Designing a minibinder for an L-asparaginase domain

The surface covered by this binder is made mostly of loops, on an L-asparaginase N-terminal domain-containing protein from the Parcubacteria group. The target presents aromatic rings at Y16 and F25, nonpolar side chains at L58, P111 and M114, and a mixture of charged and polar groups. The 72-residue minibinder meets it with its N-terminus, its first two helices and the loop between them.

Target sequence: MTINVLSTGGTFDKAYGSGAGVKNFSFPQTSAAEEMITRLGLTNIEVSYQPDRAKDSLDMDDTDRTFIADWCATHDRSVVIHGTDTMIETARVVAKRCPDKVVVLTGALQPARMRDTDAEFNLGGAVIAAQASVPGVYIVMDGKLFIWDKCKKNPTTGHFEPL

Starting binder: MELLVLLIILLGFDDPEEADKEEFRKAHNASSQVRLAKKEIDDPEEVAKKVKKILDKLFRPFGYKSFEEALQ

Co-folded model of the target and the binder:
Amino acid sequence: MTINVLSTGGTFDKAYGSGAGVKNFSFPQTSAAEEMITRLGLTNIEVSYQPDRAKDSLDMDDTDRTFIADWCATHDRSVVIHGTDTMIETARVVAKRCPDKVVVLTGALQPARMRDTDAEFNLGGAVIAAQASVPGVYIVMDGKLFIWDKCKKNPTTGHFEPL
Amino acid sequence: MELLVLLIILLGFDDPEEADKEEFRKAHNASSQVRLAKKEIDDPEEVAKKVKKILDKLFRPFGYKSFEEALQ
């Protein structure tokens, strides 16, 4: 079973100091998830990444969310790497578009390329959830599996929790 | 310099790549909340009040009374 992963940006994909001059966080030409898959020698995960579409979820509009939902509609089981701030907004669009698919959204509170990241743990959990779940849209963060409309991002802590 | 990088430096990490994961998460969450306030609130005075509250809360555990004190 091959799991298809769409990387859309967010903290997961950010890199520090990748531009000339002033050091900021930015989105590299390569996906952090693809780097991880290659490094680990994994063969059952395929990553799609368009660097010119990579952005923080706060910068997304309806066109971005429609693109993601249309991509998910082409796969029976998929994972979406997404910034956490508007992840539930995208999940709603995906759920409407893909009623018969398994879609797991995940992301990170720390960039994948930093030593103490949660990114690889979240992606691993999301891939397993995509294999094991019945049709529906889910969020996987911090070793927890949520149904997309039964959770919220706590505005104080930044972590997801049940409604 | 983007706000996230500034907040990490003010929390005591000269190099954002060396930031403790807990402190990075706090700075990132505060930065996101500031961006949301600026997007969702039309009144500049209410934006300023909300932003101050977010930033003061971030720096209070470090013994500062306010964000302004942390900048000093």

However plausible they seem, all structures and binding effects here are computed, not measured. Each round makes a replacement in the parent sequence, the best design up to that point.

1. What does E2Y do at the binder's N-terminus? It ranks lower, and the parent sequence stays. Binder E2 lies against target N24 and F25, with a backbone hydrogen bond to N24. The tyrosine variant cannot be placed reliably on the target, so its contacts offer no explanation.

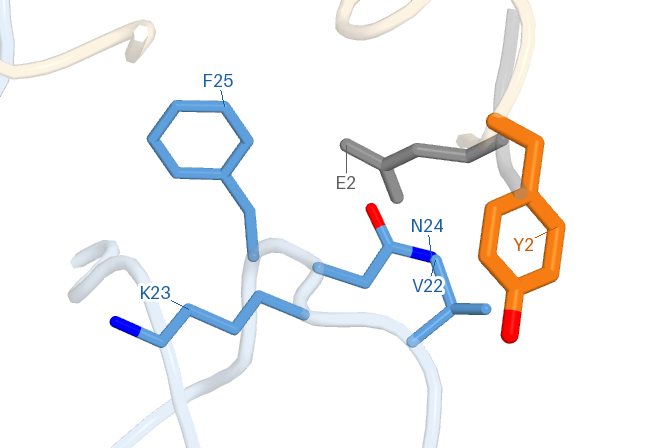
E2Y beside target V22, K23, N24 and F25, with the old side chain in gray, the new one in orange and target residues in blue. Each close-up shows one of several predicted models, with close polar atoms joined by dashes; some don't hold up in repeat predictions, and the text doesn't count them.

2. How does E18K, a charge reversal in the binder's connecting loop, fare? Predicted affinity is about the same, and E18 is retained. Neither side chain holds a steady contact with the target, which probably explains why the sign of the charge matters little.

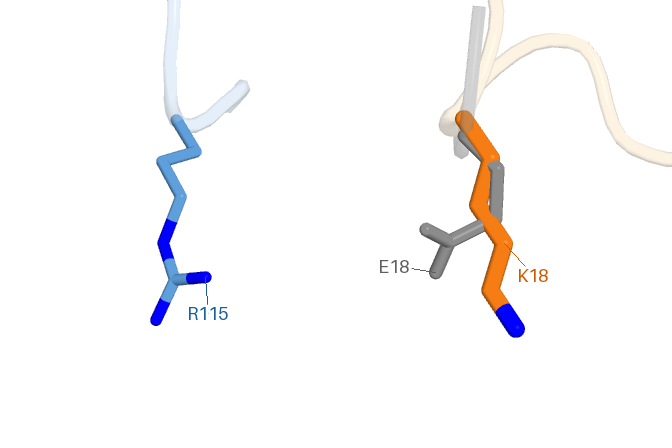
E18K shown with target R115.

3. What follows from V5A in the binder's first helix? It is predicted to weaken binding and is set aside. Valine touches target Y16 and F25, whereas alanine reaches only F25. Elsewhere, binder E2 gains a salt bridge to target K14 but also nears the negative D56. Lost nonpolar contact may contribute in this setting, though the neighboring shifts blur the cause.

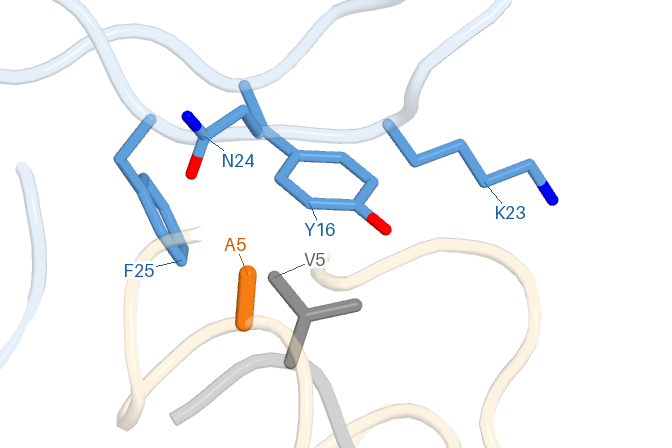
V5A with target Y16, K23, N24 and F25.

4. Where does A19L, in the connecting loop, place the design? It ranks higher and becomes the parent sequence. Alanine only grazes target Q110, and leucine has no lasting target contact, so any benefit seems indirect. Binder E2 gains a salt bridge to target K14 and a hydrogen bond to Y16, while approaching D56. Binder L4 and V5 lose touch with target F25.

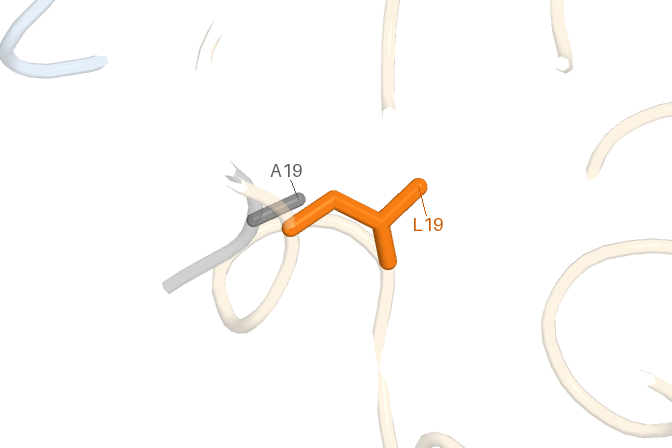
A19L, with no target residue near enough to draw.

5. Does E18D, which shortens an acidic loop side chain, change the ranking? Hardly at all, so the parent sequence stands. Aspartate, like glutamate and lysine, finds no steady partner on the target.

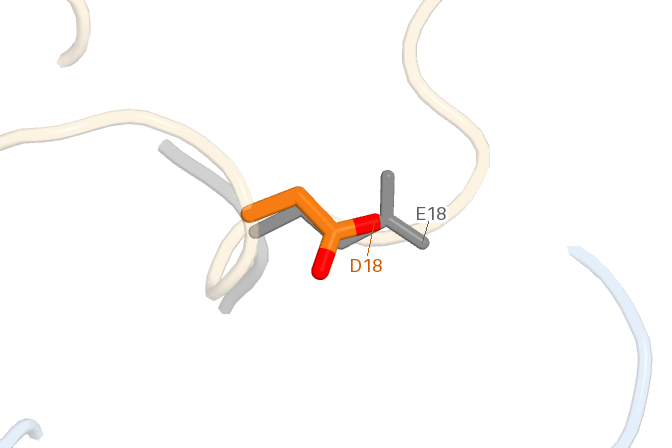
E18D, with no target residue within drawing range.

6. What is the effect of M1S at the start of the binder? Predicted affinity falls sharply, and M1 stays. Methionine only brushes target N24, while serine forms a backbone hydrogen bond with it. However, binder E2 loses its links to target K14, Y16 and F25. Those losses may outweigh both the new bond and the return of binder L4 and V5 to target F25.

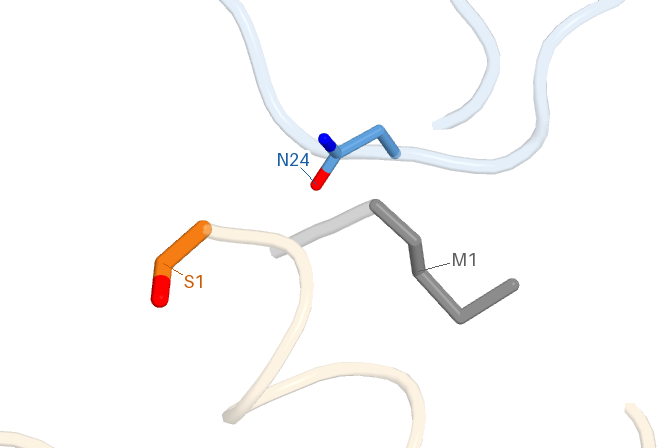
M1S near target N24, with the old binder laid onto the new pose.

7. How does the N-terminal replacement E2I compare with the parent sequence? It ranks far lower and is dropped. Glutamate provides a salt bridge to target K14, hydrogen bonds to Y16 and N24, and contact with F25. Isoleucine merely skims N24, and the binder shifts, bringing its M1 against target K14 and F25. A hydrocarbon side chain cannot pair with lysine's charge, a likely reason for the decline.

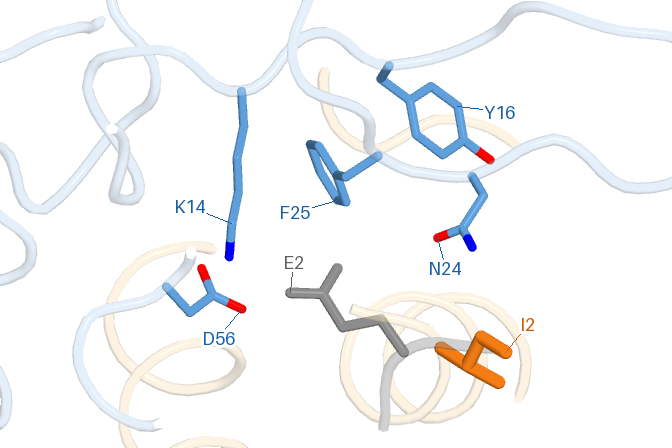
E2I among target K14, Y16, N24, F25 and D56.

8. What about E2D at the same position? It is predicted to strengthen binding and joins A19L in the parent sequence. Aspartate keeps the salt bridge to target K14 and the backbone hydrogen bond to N24. It gives up Y16 and F25 and, in this model, is clear of D56. Binder L4 and V5 regain target F25, suggesting that the shorter acid preserves the charge pair while letting the first helix settle against the ring.

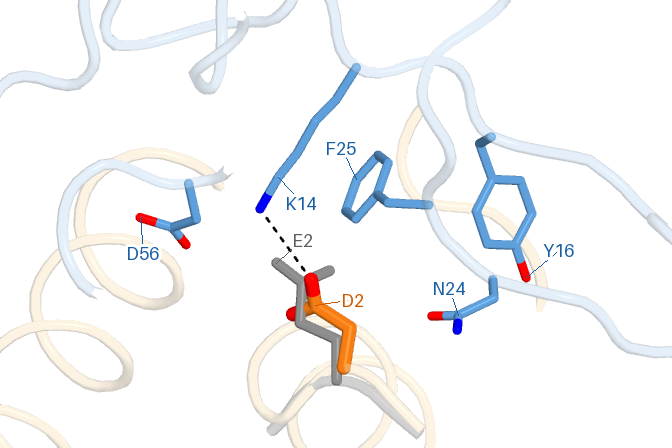
E2D among target K14, Y16, N24, F25 and D56.

9. What happens with L4I in the first helix? Predicted affinity drops steeply, so leucine remains. Binder L4 rests on target F25, but isoleucine meets Y16 instead. Binder V5 also leaves F25, and binder D2 loses its salt bridge to target K14. The two side chains are isomers, so shape is the probable cause: branching next to the backbone may reseat this end of the helix.

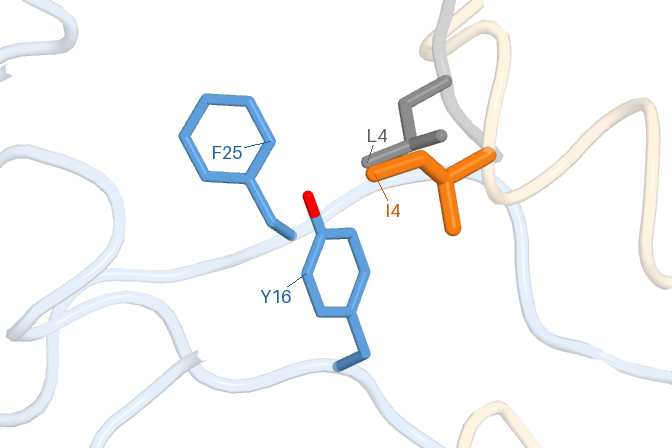
L4I with target Y16 and F25.

10. How does V5A fare in a parent sequence carrying E2D/A19L? It ranks higher and is carried forward. Alanine loses valine's contact with target Y16 but keeps N24 and F25, while binder D2 and I8 now reach F25 too. The smaller side chain may let its neighbors close around that ring. The same replacement ranks lower in round 3, so its value depends on the surrounding sequence, although the roles of E2D and A19L are not separated.

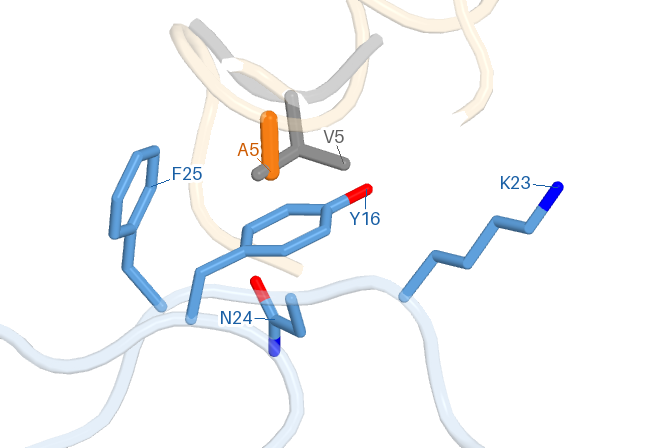
V5A in the E2D/A19L binder, with target Y16, K23, N24 and F25.

11. What does L4P bring to the first helix? It is predicted to weaken binding greatly and is discarded. Like isoleucine, proline contacts target Y16 in place of F25. Binder A5 loses F25 as well, and binder D2 loses its backbone hydrogen bond to target N24. Proline may distort the helix, but both replacements here point to the value of leucine's fit against F25.

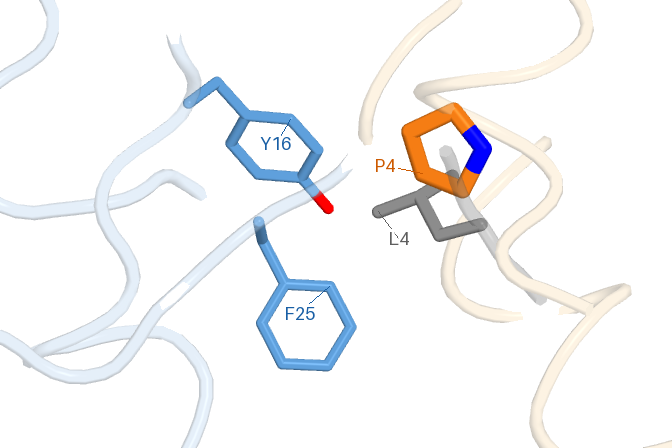
L4P with target Y16 and F25.

12. How does the design respond to H28D in the second helix? Predicted affinity falls, and H28 is kept. Histidine lies against target T11 and hydrogen-bonds to it, whereas aspartate makes only glancing contact with T11 and L109. Losing the bond is a plausible cause, perhaps compounded by a charge with no partner.

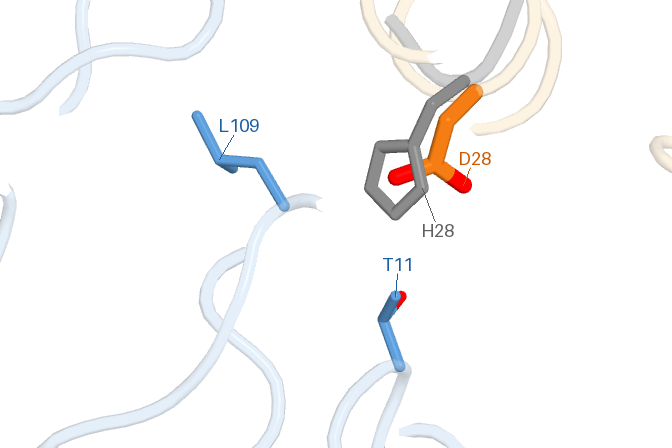
H28D beside target T11 and L109.

13. Where does L36E, farther along the second helix, rank? Lower than the parent sequence, which is unchanged. Both side chains touch target L58, but glutamate brings a negative charge near target D85. Repulsion, together with a poorer match to the nonpolar L58, probably accounts for the result.

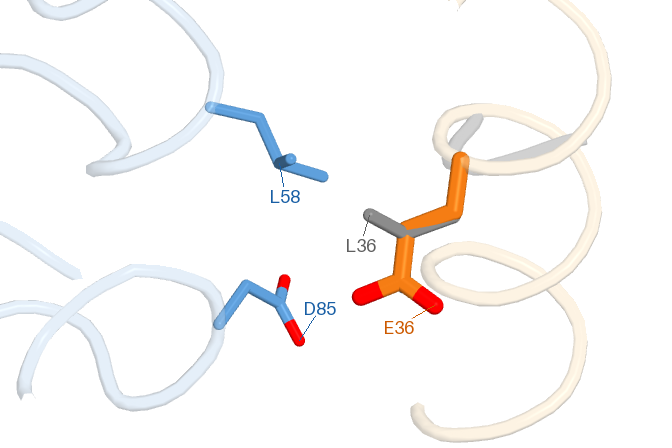
L36E beside target L58 and D85.

14. What comes of I9Y in the first helix? The ranking is essentially level, and I9 stays. Isoleucine leans on target K23, while tyrosine has no persistent target contact. That contact with K23 therefore appears to contribute little.

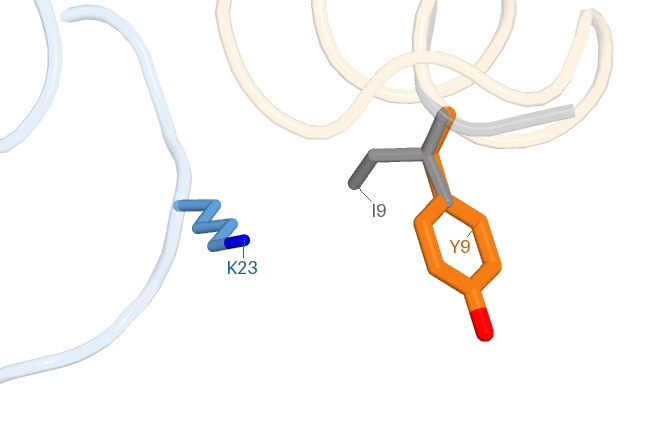
I9Y shown with target K23.

15. And what of I9A, with a small side chain there? Predicted affinity again holds about steady, leaving the parent sequence in place. Alanine also loses target K23. With both a larger and a smaller residue tolerated, binder position 9 seems peripheral to the interface.

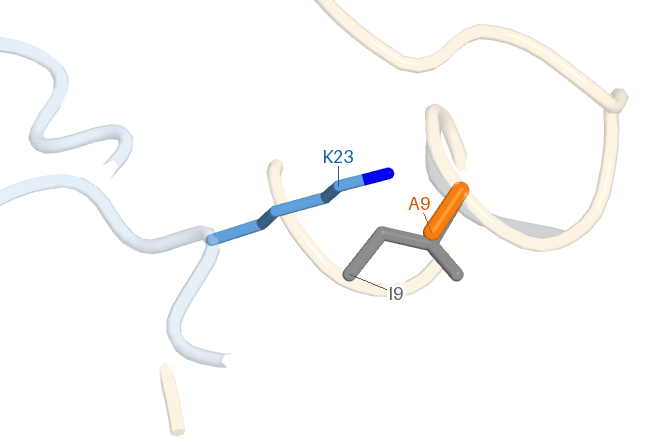
I9A shown with target K23.

16. What does D14E do in the connecting loop? It has little predicted effect on binding and is not adopted. Glutamate lies less snugly against target K23 than aspartate does, but keeps the salt bridge. Either length of acid apparently serves.

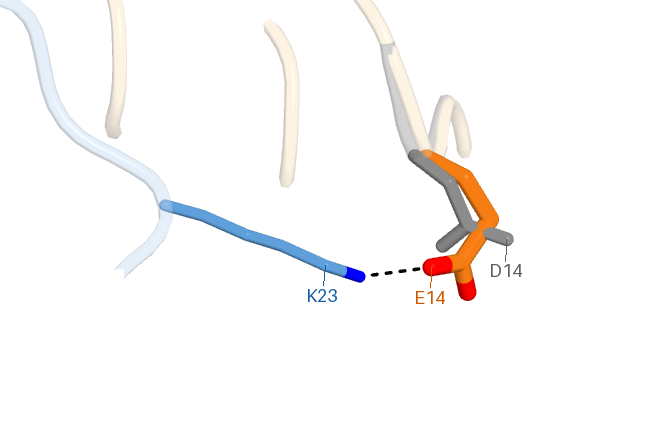
D14E next to target K23.

17. How does H28N fare in the second helix? It ranks about even with the parent sequence, which keeps histidine. Asparagine retains the hydrogen bond to target T11 without the ring's close contact. Aspartate, of similar size, loses that bond and ranks lower, so hydrogen bonding by a neutral side chain seems to matter more here than bulk.

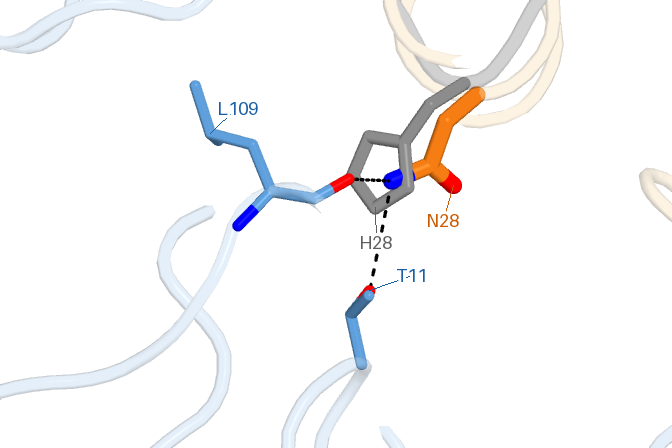
H28N beside target T11 and L109.

18. What is the result of F24P, also in the second helix? The design ranks far lower, and F24 remains. This binder ring nestles among target F25, Q110, P111 and M114. The proline variant yields no trustworthy pose, so the cause is uncertain, but proline both removes a large nonpolar surface and tends to disrupt helices.

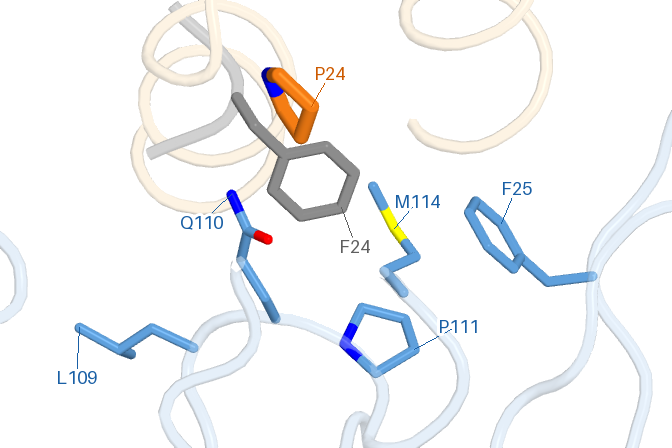
F24P laid onto the earlier design's pose, with target F25, L109, Q110, P111 and M114.

19. How does P16E in the connecting loop affect the design? Predicted affinity falls a long way, so proline is kept. Binder P16 touches target Y16, F25 and M114, while glutamate retains only Y16. Binder D2 also loses its hold on target K14, N24 and F25. A compact, rigid ring probably suits this nonpolar patch better than a flexible acid, and may help position the N-terminus.

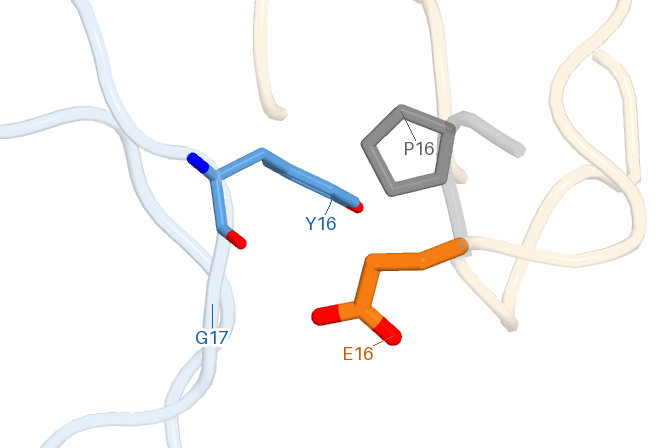
P16E near target Y16 and G17, with the old binder laid onto the new pose.

The best design overall comes from round 10. It carries E2D/V5A/A19L, ranks far higher than the starting binder and has a confidently predicted interface.

Final binder: MDLLALLIILLGFDDPEELDKEEFRKAHNASSQVRLAKKEIDDPEEVAKKVKKILDKLFRPFGYKSFEEALQ

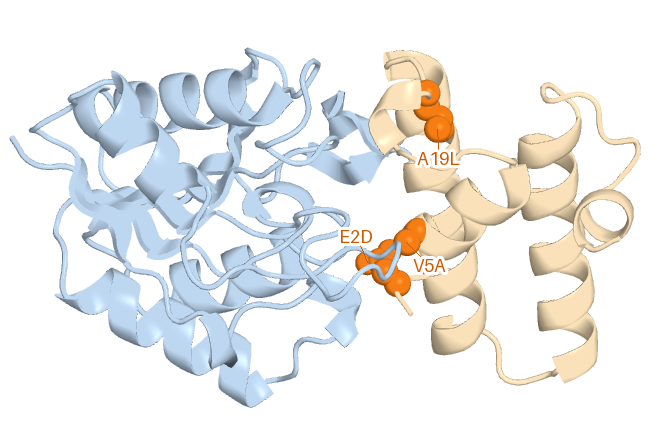
The whole final complex, with the target in pale blue, the binder in pale orange and the side chains changed by E2D/V5A/A19L as orange spheres.

The predictions favor a binder that surrounds target F25 with well-fitted nonpolar side chains: leucine at 4, proline at 16 and phenylalanine at 24. They favor an acid at binder position 2 to pair with target K14, with aspartate ahead of glutamate. Alanine is preferred at 5 once E2D/A19L is present, and leucine at 19 helps without a steady contact of its own.

Along the second helix, the models favor histidine or asparagine at 28 to hydrogen-bond with target T11, and leucine at 36 against target L58. Binder R35 forms salt bridges with target D56 and D59, and binder S32 hydrogen-bonds to target D85, though neither position is tested. Binder positions 9, 14 and 18 tolerate the replacements tried.

The changes to avoid in the binder, according to these predictions, are serine at 1, bulky uncharged residues at 2, isoleucine at 4, proline at 4 or 24, and acids at 16, 28 or 36. Negative charge appears useful where a target lysine can pair with it, and costly where it displaces a nonpolar contact or a hydrogen bond, or approaches a target acid without such a partner.